The target is a cystatin domain-containing protein from Streptomyces sp. GS7, or possibly one domain of it: MAATYFGLKESSKRAGRTNFLGLAEIEKAETRTVAGTMYYIQVKAGESSCKVAEEANWTPEGCGATDPANAKSCTMRVVHRAWQTAAPYELMGGTCKEL

The starting binder is an antibody Fv: VH: QVQLVESGGGVVKPGGSLRVSCVVSGFTFSEAFIHWVRQAPGKGLEWVSSIYIRFDDINYAESVKGRFTISRDNAKNSLYLQMNSLRAEDTAVYYCARENLDDGSYAVFDPWGQGTLVTVSS VL: QAVVTQPPSVSGAPGQRVIISCTGSGSNIGGLNYVHWYQQLPGTAPKLLIYGNNKRPSGVPDRFSGSKSGTSASLAITGLQAEDEADYYCQSFDYRVNPVFGGGTKLTVL

A model of the two together, with the target as the first chain:
Amino acid sequence: MAATYFGLKESSKRAGRTNFLGLAEIEKAETRTVAGTMYYIQVKAGESSCKVAEEANWTPEGCGATDPANAKSCTMRVVHRAWQTAAPYELMGGTCKEL
Amino acid sequence: QVQLVESGGGVVKPGGSLRVSCVVSGFTFSEAFIHWVRQAPGKGLEWVSSIYIRFDDINYAESVKGRFTISRDNAKNSLYLQMNSLRAEDTAVYYCARENLDDGSYAVFDPWGQGTLVTVSS
Amino acid sequence: QAVVTQPPSVSGAPGQRVIISCTGSGSNIGGLNYVHWYQQLPGTAPKLLIYGNNKRPSGVPDRFSGSKSGTSASLAITGLQAEDEADYYCQSFDYRVNPVFGGGTKLTVL
């Protein structure tokens, strides 16, 4: 879950969105042990009610997709490196930033 | 058996274009993770690009980004590498290799195709 | 940009033990990164020899072994035979999780 939420938030920032993309559904996910843990994630996501400018208020319970029935599929590749305590996650690619 | 077969290599002038192909059999193409790796004559192996088809996830080495494009045709079990703006340093045998997903996700290349030679020469 | 270094060549007589080193940094060989080894016989494609630092696929003799410590990995070949004459490549991953190969080592059997 943490990699999914990080990926959606980071995709939203890179796309310059006003509101974060919110999770509607995890369609599939896979991990691989290379240079840490690599996450391959496909989700349905859509606009949330949570503003990127107010990230400190973001929560997984409050910032889901507001219209899950119209959420669209997108993909993310996220690496987790537990030893990088300041920034353990990094978004490496995917299509969610283009949603 | 699992098999990858490259084709489409040849001689091309600097600045030219060429498309090489990789046809696969013995595994589910739509779920596969396939890489292009090249080897200049008398030199070592260099990773070029990859696609994890299950997630439509494509990557390129910095040396080829913007010049090379990976694509596929799922109906033909075929992967393509379109190489544009070719340079002398792109001269190499181009291999396609499957990343093995079965043994605890070790991310190994097994098997490899036989390779196809691309020569960039005036 | 991460460089993974191998000696350009090693040699040994039949029956001897040779070691091929693979040296990198914390961002490629260190940490949780696995190191894999490939054998390339003259005029052929590379073939998987050792995976996951020290595991042998089916069909690879037990005289081939691998190890990893810190930012270095090693391939050991005991009971050296003439057919072991080949190029050997280690492979790991860089910081961006792209595959990175060592420069290769030519093994000559004397």
């Amino acid at each position: 879950m943490a990699a999914t939420y990080f990926g959606l938030k980071e995709s939203s920032k890179r796309a310059g969105r006003t509101n974060f993309l919110g999770l509607a559904e995890i369609e599939k996910a896979e991990t691989r042990t290379v240079a840490g843990t690599m996450y391959y994630i496909q989700v349905k996501a859509g606009e949330s009610s949570c503003k990127v400018a107010e990230e400190a208020n973001w929560t997984p319970e409050g910032c889901g997709a507001t219209d899950p029935a119209n959420a669209k599929s997108c993909t993310m590749r996220v690496v987790h490196r537990a030893w990088q305590t300041a920034a353990p996650y990094e978004l490496m690619g995917g299509t969610c930033k283009e949603l | 058996q699992v098999q990858l077969v490259e084709s489409g290599g040849g001689v091309v002038k600097p600045g030219g274009s060429l498309r090489v192909s990789c046809v696969v059999s013995g595994f589910t193409f739509s779920e596969a993770f396939i890489h292009w790796v090249r080897q200049a004559p008398g030199k070592g192996l260099e990773w070029v690009s990859s696609i994890y088809i299950r997630f439509d996830d494509i990557n390129y080495a910095e040396s080829v980004k913007g010049r090379f494009t990976i694509s596929r045709d799922n109906a033909k079990n075929s992967l393509y590498l379109q190489m544009n703006s070719l340079r002398a340093e792109d001269t190499a045998v181009y291999y396609c290799a499957r990343e093995n997903l079965d043994d605890g996700s070790y991310a190994v290349f097994d098997p490899w195709g036989q390779g196809t030679l691309v020569t960039v020469s005036s | 940009q991460a460089v993974v270094t191998q000696p350009p060549s090693v040699s040994g007589a039949p029956g001897q033990r040779v070691i091929i080193s693979c040296t990198g940094s914390g961002s490629n060989i260190g940490g949780l990164n696995y190191v894999h080894w490939y054998q390339q016989l003259p005029g052929t494609a590379p073939k998987l020899l050792i995976y996951g630092n020290n595991k042998r696929p089916s069909g690879v003799p037990d005289r081939f072994s691998g190890s990893k410590s810190g930012t270095s990995a090693s391939l050991a070949i005991t009971g050296l035979q003439a057919e072991d004459e080949a190029d050997y490549y280690c492979q790991s991953f860089d910081y961006r999780v792209n595959p990175v190969f060592g420069g290769g080592t030519k093994l000559t059997v004397l």

The site runs across the target's strands and onto neighboring loops. The heavy chain covers a largely polar surface of Lys28, Glu30, Arg32, Tyr40 and Arg77, while the light chain meets a greasier patch around Val34, Ala35, Met38 and Trp83. Binder residues carry H: or L: for their chain, target residues have no prefix, and numbering is sequential along each chain. All the structures and effects here are computed predictions, with no experiment behind them.

We begin with H:Phe55Glu in CDR-H2, where the phenyl ring lies across two strands, against Lys28 to Glu30 and Tyr40 to Gln42. The mutant is predicted to bind far more weakly. It cannot be placed reliably on the target, probably because a small, charged side chain is a poor substitute for a broad, buried ring.

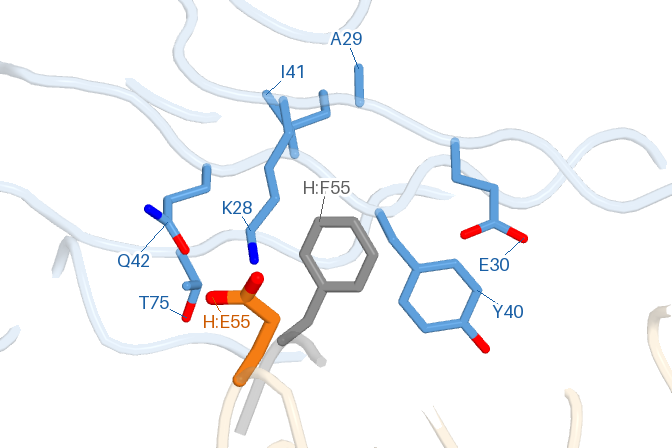
H:Phe55Glu is laid onto the earlier pose near Lys28, Glu30, Tyr40 and Gln42, with the old side chain gray, the new one orange and target residues blue. Dashes in these pictures mark polar contacts in a single prediction; a bond that most other predictions lack is treated as absent in the text.

H:Ser105Ile changes a CDR-H3 serine that only grazes Thr33. The replacement is computed to be favorable, and this mutant becomes the working design. The isoleucine backbone hydrogen-bonds to Arg32, the flanking H:Gly104 and H:Tyr106 pair with the Thr33 backbone, and H:Tyr106 reaches Val34. Some contacts go, including H:Phe33 with Arg32. A β-branched residue may favor the extended shape the loop needs to lie along a strand.

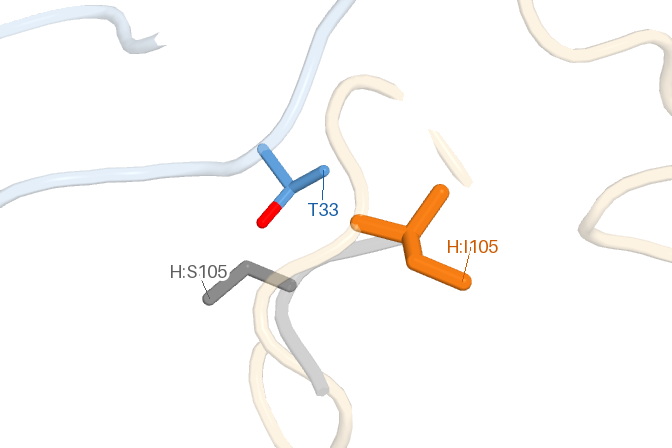
H:Ser105Ile is shown beside Thr33, with the old binder laid onto the new pose.

In CDR-H1, H:Phe33Gln replaces a ring that now rests against Tyr40. This mutant is expected to be a stronger binder and is carried forward. The glutamine hydrogen-bonds to Tyr40, while H:Tyr52 bonds to Arg32 and H:Asn59 to Arg77, although H:Ile105 lets go of Arg32. An amide seems to suit these polar neighbors better than a ring that offers no conventional hydrogen bond.

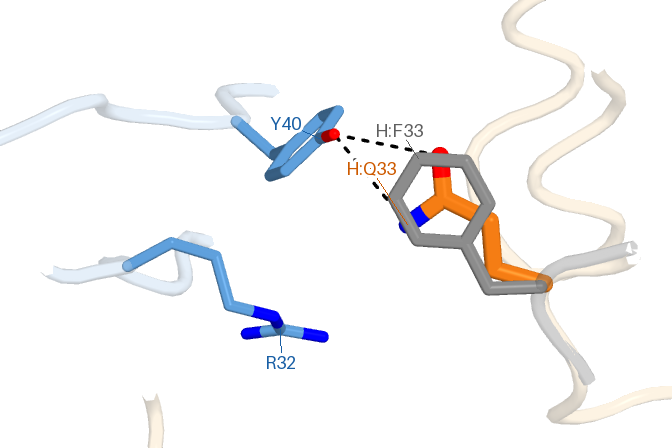
H:Phe33Gln is shown with Arg32 and Tyr40.

The next mutant pairs H:Leu101Glu with L:Tyr34Thr. The leucine brushes Arg32, and the tyrosine, in CDR-L1, leans on Thr33. Together they are computed to be unfavorable. Neither new residue holds a lasting contact, so placing an acid near Arg32 yields no salt bridge. Lost packing at Thr33 may matter, but the two effects are not separated.

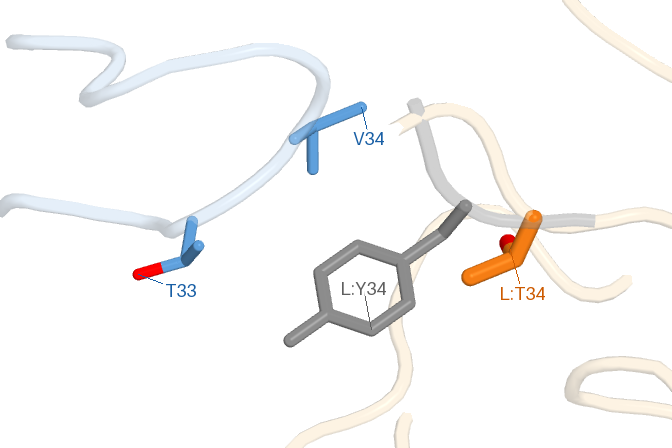
L:Tyr34Thr is shown with Thr33 and Val34.

H:Tyr52Trp and H:Tyr106Gly also come together. H:Tyr52 hydrogen-bonds to Glu30 and Arg32 and touches Tyr40; H:Tyr106 covers Arg32, Val34 and Met38 while its backbone pairs with Thr33. The result is expected to be a much weaker binder. No dependable pose emerges, so crowding at one position and a cavity at the other are only plausible explanations.

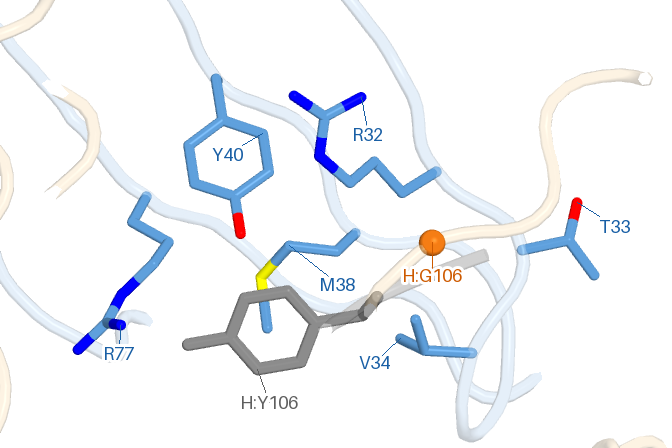
H:Tyr106Gly is shown among Arg32, Thr33, Val34 and Met38.

Within CDR-H3, H:Gly104Leu and H:Ile105Asn replace the glycine bonded to the Thr33 backbone and the isoleucine that skims the same residue. The pair is predicted to bind more weakly. Backbone pairing moves from H:Gly104 and H:Tyr106 to H:Asn105, and the tyrosine slides from Arg32 and Val34 onto Thr33. The loop appears to have slipped into a poorer alignment.

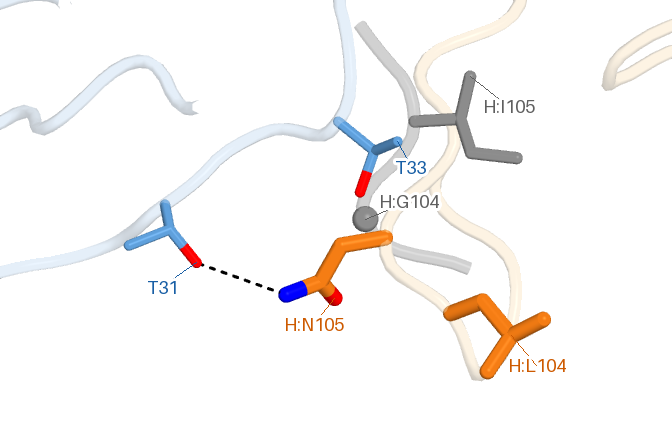
H:Gly104Leu and H:Ile105Asn are shown near Thr31 and Thr33, with the old binder laid onto the new pose.

L:Tyr34Leu changes only the light-chain ring resting on Thr33. It is computed to be strongly unfavorable. Leucine still touches Thr33, so the contacts do not explain the loss, though this and the earlier threonine are both consistent with a need for tyrosine's size or shape.

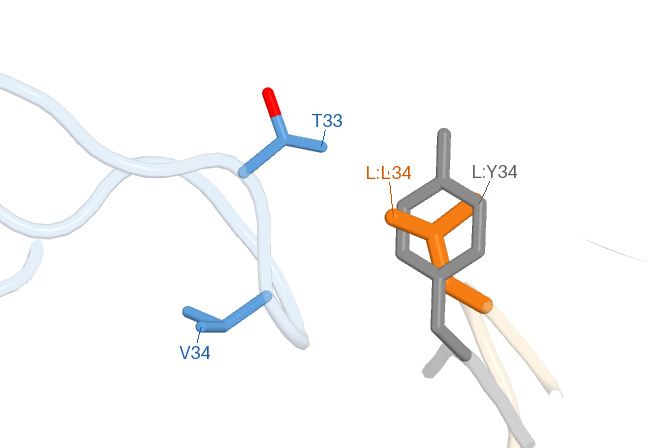
L:Tyr34Leu is shown beside Thr33 and Val34.

H:Val108Ser with L:Arg96Asn alters a CDR-H3 valine that has no persistent target contact and a CDR-L3 arginine at the fringe of Arg77 and Met92. Much weaker binding is predicted. The asparagine settles against Met92, but the bonds from H:Gln33 to Tyr40 and H:Gly104 to Thr33 disappear. Either replacement could be disturbing how the loops are held.

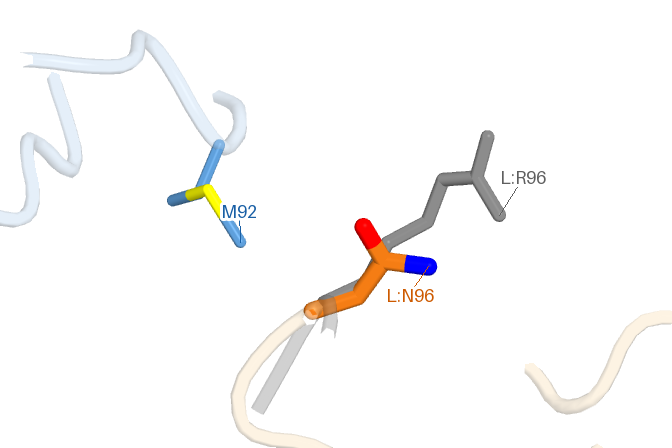
L:Arg96Asn is shown with Met92.

H:Tyr106Asn removes the ring spanning Arg32, Val34 and Met38, at a position whose backbone pairs with Thr33. This mutant is expected to be a far weaker binder. Asparagine still meets Arg32 and Val34 but misses Met38, and both it and H:Gly104 lose their bonds to Thr33. The ring probably anchors the loop against the strand.

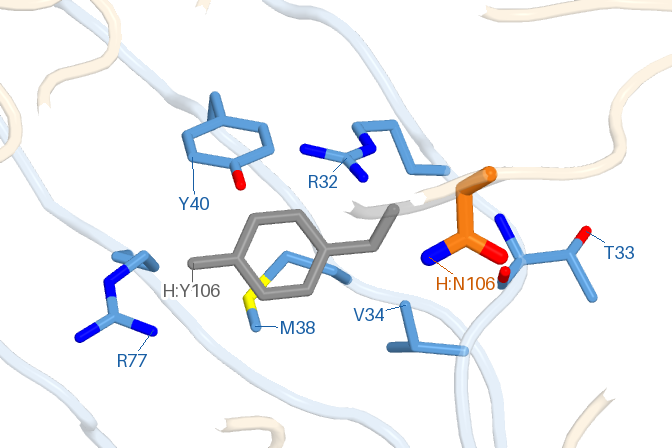
H:Tyr106Asn is shown with Arg32, Thr33, Val34 and Met38.

H:Gly104Gln adds a side chain where glycine bonds to Thr33 through the main chain. Predicted binding is essentially unchanged, and the working design keeps glycine. The backbone bond survives, suggesting that there is room for a side chain but little for glutamine to gain.

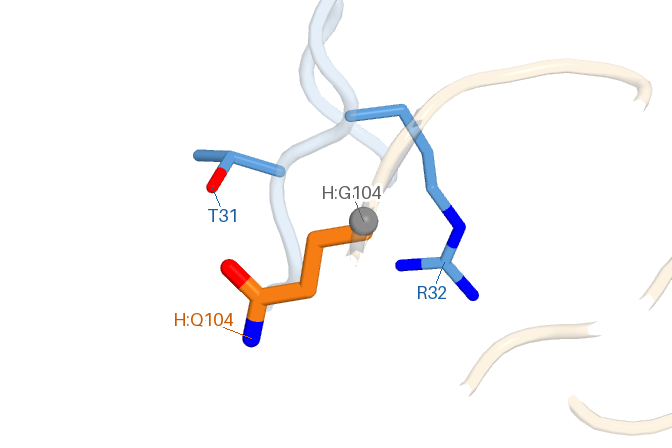
H:Gly104Gln is shown near Thr31 and Arg32.

H:Gly104Glu revisits that glycine alongside L:Asn33Ile, which replaces an asparagine that touches Ala35 and hydrogen-bonds to its backbone. The combination is computed to be unfavorable. Glutamate keeps the Thr33 pairing, while isoleucine stays against Ala35 without the hydrogen bond. That missing bond is a reasonable suspect, though the added charge may also contribute.

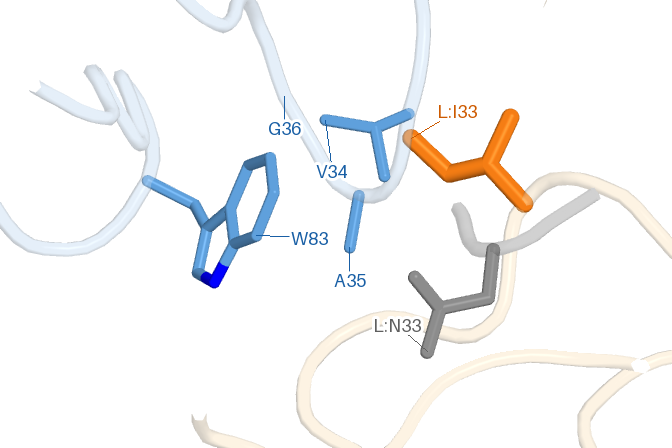
L:Asn33Ile is shown among Val34, Ala35, Gly36 and Trp83.

H:Tyr52Trp now appears alone, replacing the CDR-H2 tyrosine that bonds to Glu30 and Arg32 and lies against Tyr40. The mutant is predicted to bind much more weakly. Tryptophan touches the same residues but makes neither hydrogen bond, and the bonds from H:Gln33 to Tyr40 and H:Arg54 to Lys28 also go. This spot apparently needs the hydroxyl and accommodates extra bulk poorly.

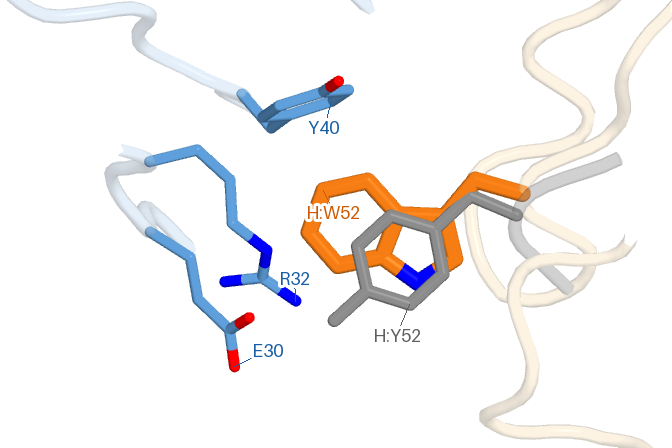
H:Tyr52Trp is shown with Glu30, Arg32 and Tyr40.

H:Arg54Ser shortens an arginine that forms a salt bridge with Glu30 but also lies against the like-charged Lys28. A much weaker binder is expected. Serine retains only the backbone bond to Lys28, and H:Gln33 loses its bond to Tyr40. The salt bridge and packing seem to outweigh any repulsion from the lysine.

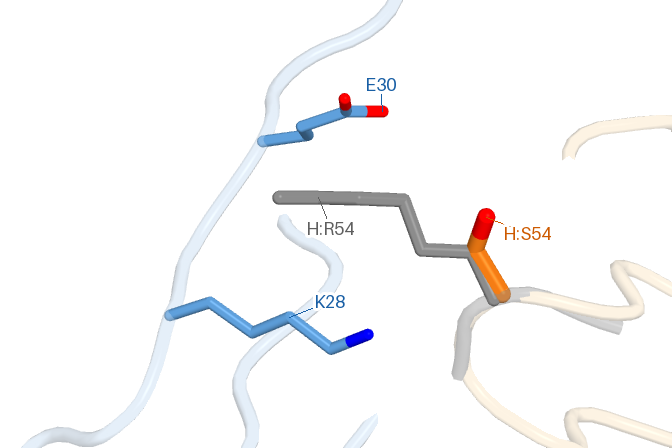
H:Arg54Ser is shown beside Lys28 and Glu30.

H:Ile105His exchanges the isoleucine in glancing contact with Thr33. This replacement is computed to be unfavorable. Like asparagine before it, histidine takes over the Thr33 backbone pairing from its neighbors, and H:Tyr106 leaves Arg32. That supports the idea that isoleucine acts by setting the loop's shape.

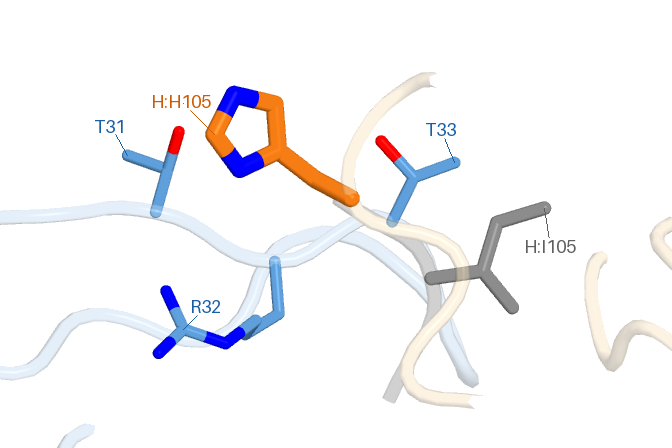
H:Ile105His is shown along Thr31, Arg32 and Thr33.

H:Glu99Asp and L:Tyr95Arg change both CDR3 loops. The glutamate forms a salt bridge with Arg32; the tyrosine contacts Arg81 and Glu90, bonding to the former through its backbone and the latter through its side chain. This mutant is predicted to bind more tightly and becomes the working design. Aspartate keeps the salt bridge, and Arg32 gains contacts with H:Gln33 and H:Leu101 while giving up its bond to H:Tyr52. L:Arg95 retains just the backbone bond to Arg81. The shorter acid may seat Arg32 better, but neither replacement can be credited alone.

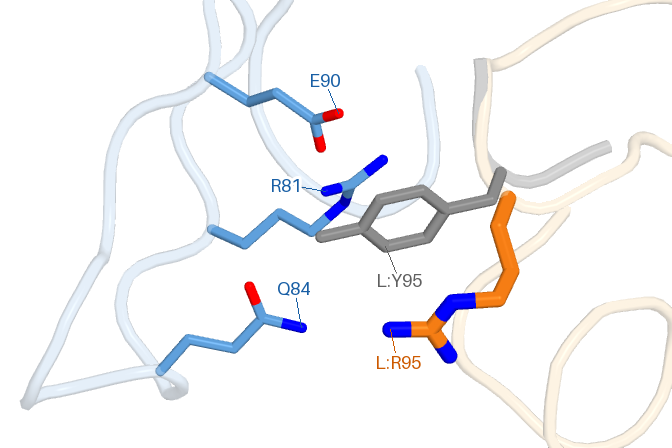
L:Tyr95Arg is shown with Arg81, Gln84 and Glu90.

L:Leu32Gly removes a CDR-L1 side chain nestled against Ala35 and Trp83. The effect is computed to be about neutral, and leucine stays. Glycine hardly reaches Ala35, while L:Tyr34 picks up Val34. Either that compensates, or the leucine's contacts contribute little.

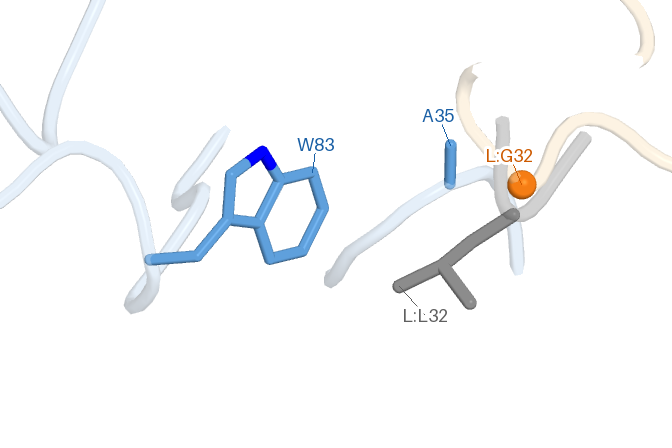
L:Leu32Gly is shown beside Ala35 and Trp83.

H:Gln33Trp with L:Val97Thr replaces the glutamine bonded to Arg32 and Tyr40 and a valine sitting on Val34 and Met38. The mutant is expected to be a far weaker binder. Tryptophan touches both partners without bonding to them, and H:Tyr106 loses Arg32, while threonine keeps the valine's contacts and adds a hydrogen bond to Arg77. A disrupted network around Arg32, a hydroxyl in a greasy patch, or both could be responsible.

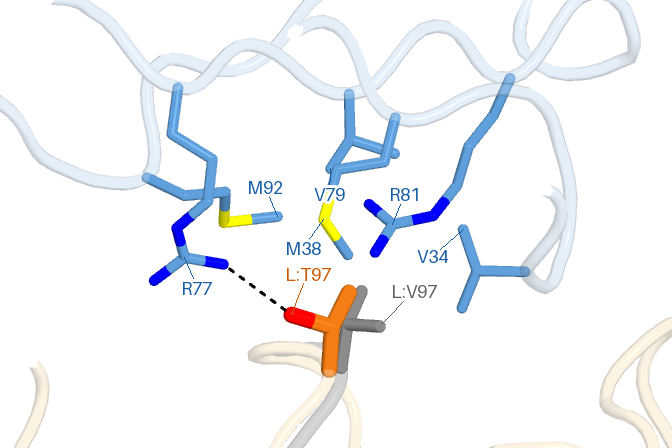
L:Val97Thr is shown among Val34, Met38, Arg77 and Val79.

The best design overall carries H:Phe33Gln, H:Glu99Asp, H:Ser105Ile and L:Tyr95Arg, and is predicted, in a confidently modelled complex, to bind far more tightly than the start: VH: QVQLVESGGGVVKPGGSLRVSCVVSGFTFSEAQIHWVRQAPGKGLEWVSSIYIRFDDINYAESVKGRFTISRDNAKNSLYLQMNSLRAEDTAVYYCARDNLDDGIYAVFDPWGQGTLVTVSS VL: QAVVTQPPSVSGAPGQRVIISCTGSGSNIGGLNYVHWYQQLPGTAPKLLIYGNNKRPSGVPDRFSGSKSGTSASLAITGLQAEDEADYYCQSFDRRVNPVFGGGTKLTVL

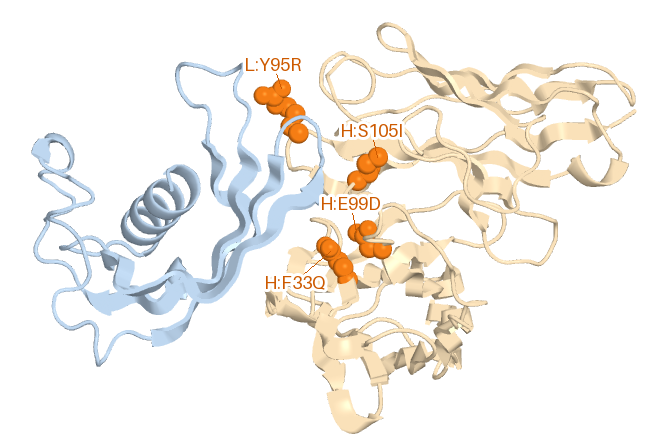
The whole final complex is shown with the target pale blue, the binder pale orange and the side chains that differ from the start as orange spheres.

Against this target, the predictions favor aromatic anchors surrounded by well-matched polar groups. H:Phe55 lies across the strands, H:Tyr52 and H:Arg54 engage Glu30, and H:Asp57 and H:Asn59 meet Arg77. Around Arg32 and Tyr40 they favor an amide at H:33, alongside an acid at H:99, where aspartate's advantage is seen only together with L:Arg95. CDR-H3 does best with isoleucine at H:105, its neighbors paired with the Thr33 backbone and H:Tyr106 covering Arg32, Val34 and Met38. The light chain adds L:Tyr34 on Thr33 and the small, nonpolar L:Val97 on Val34 and Met38.

Glutamine at H:104 and glycine at L:32 appear tolerated, without benefit. The predictions argue against trading the anchoring rings for smaller side chains, enlarging H:Tyr52 to tryptophan, giving up the salt bridge to Glu30, or making replacements that shift CDR-H3 along the target's strand.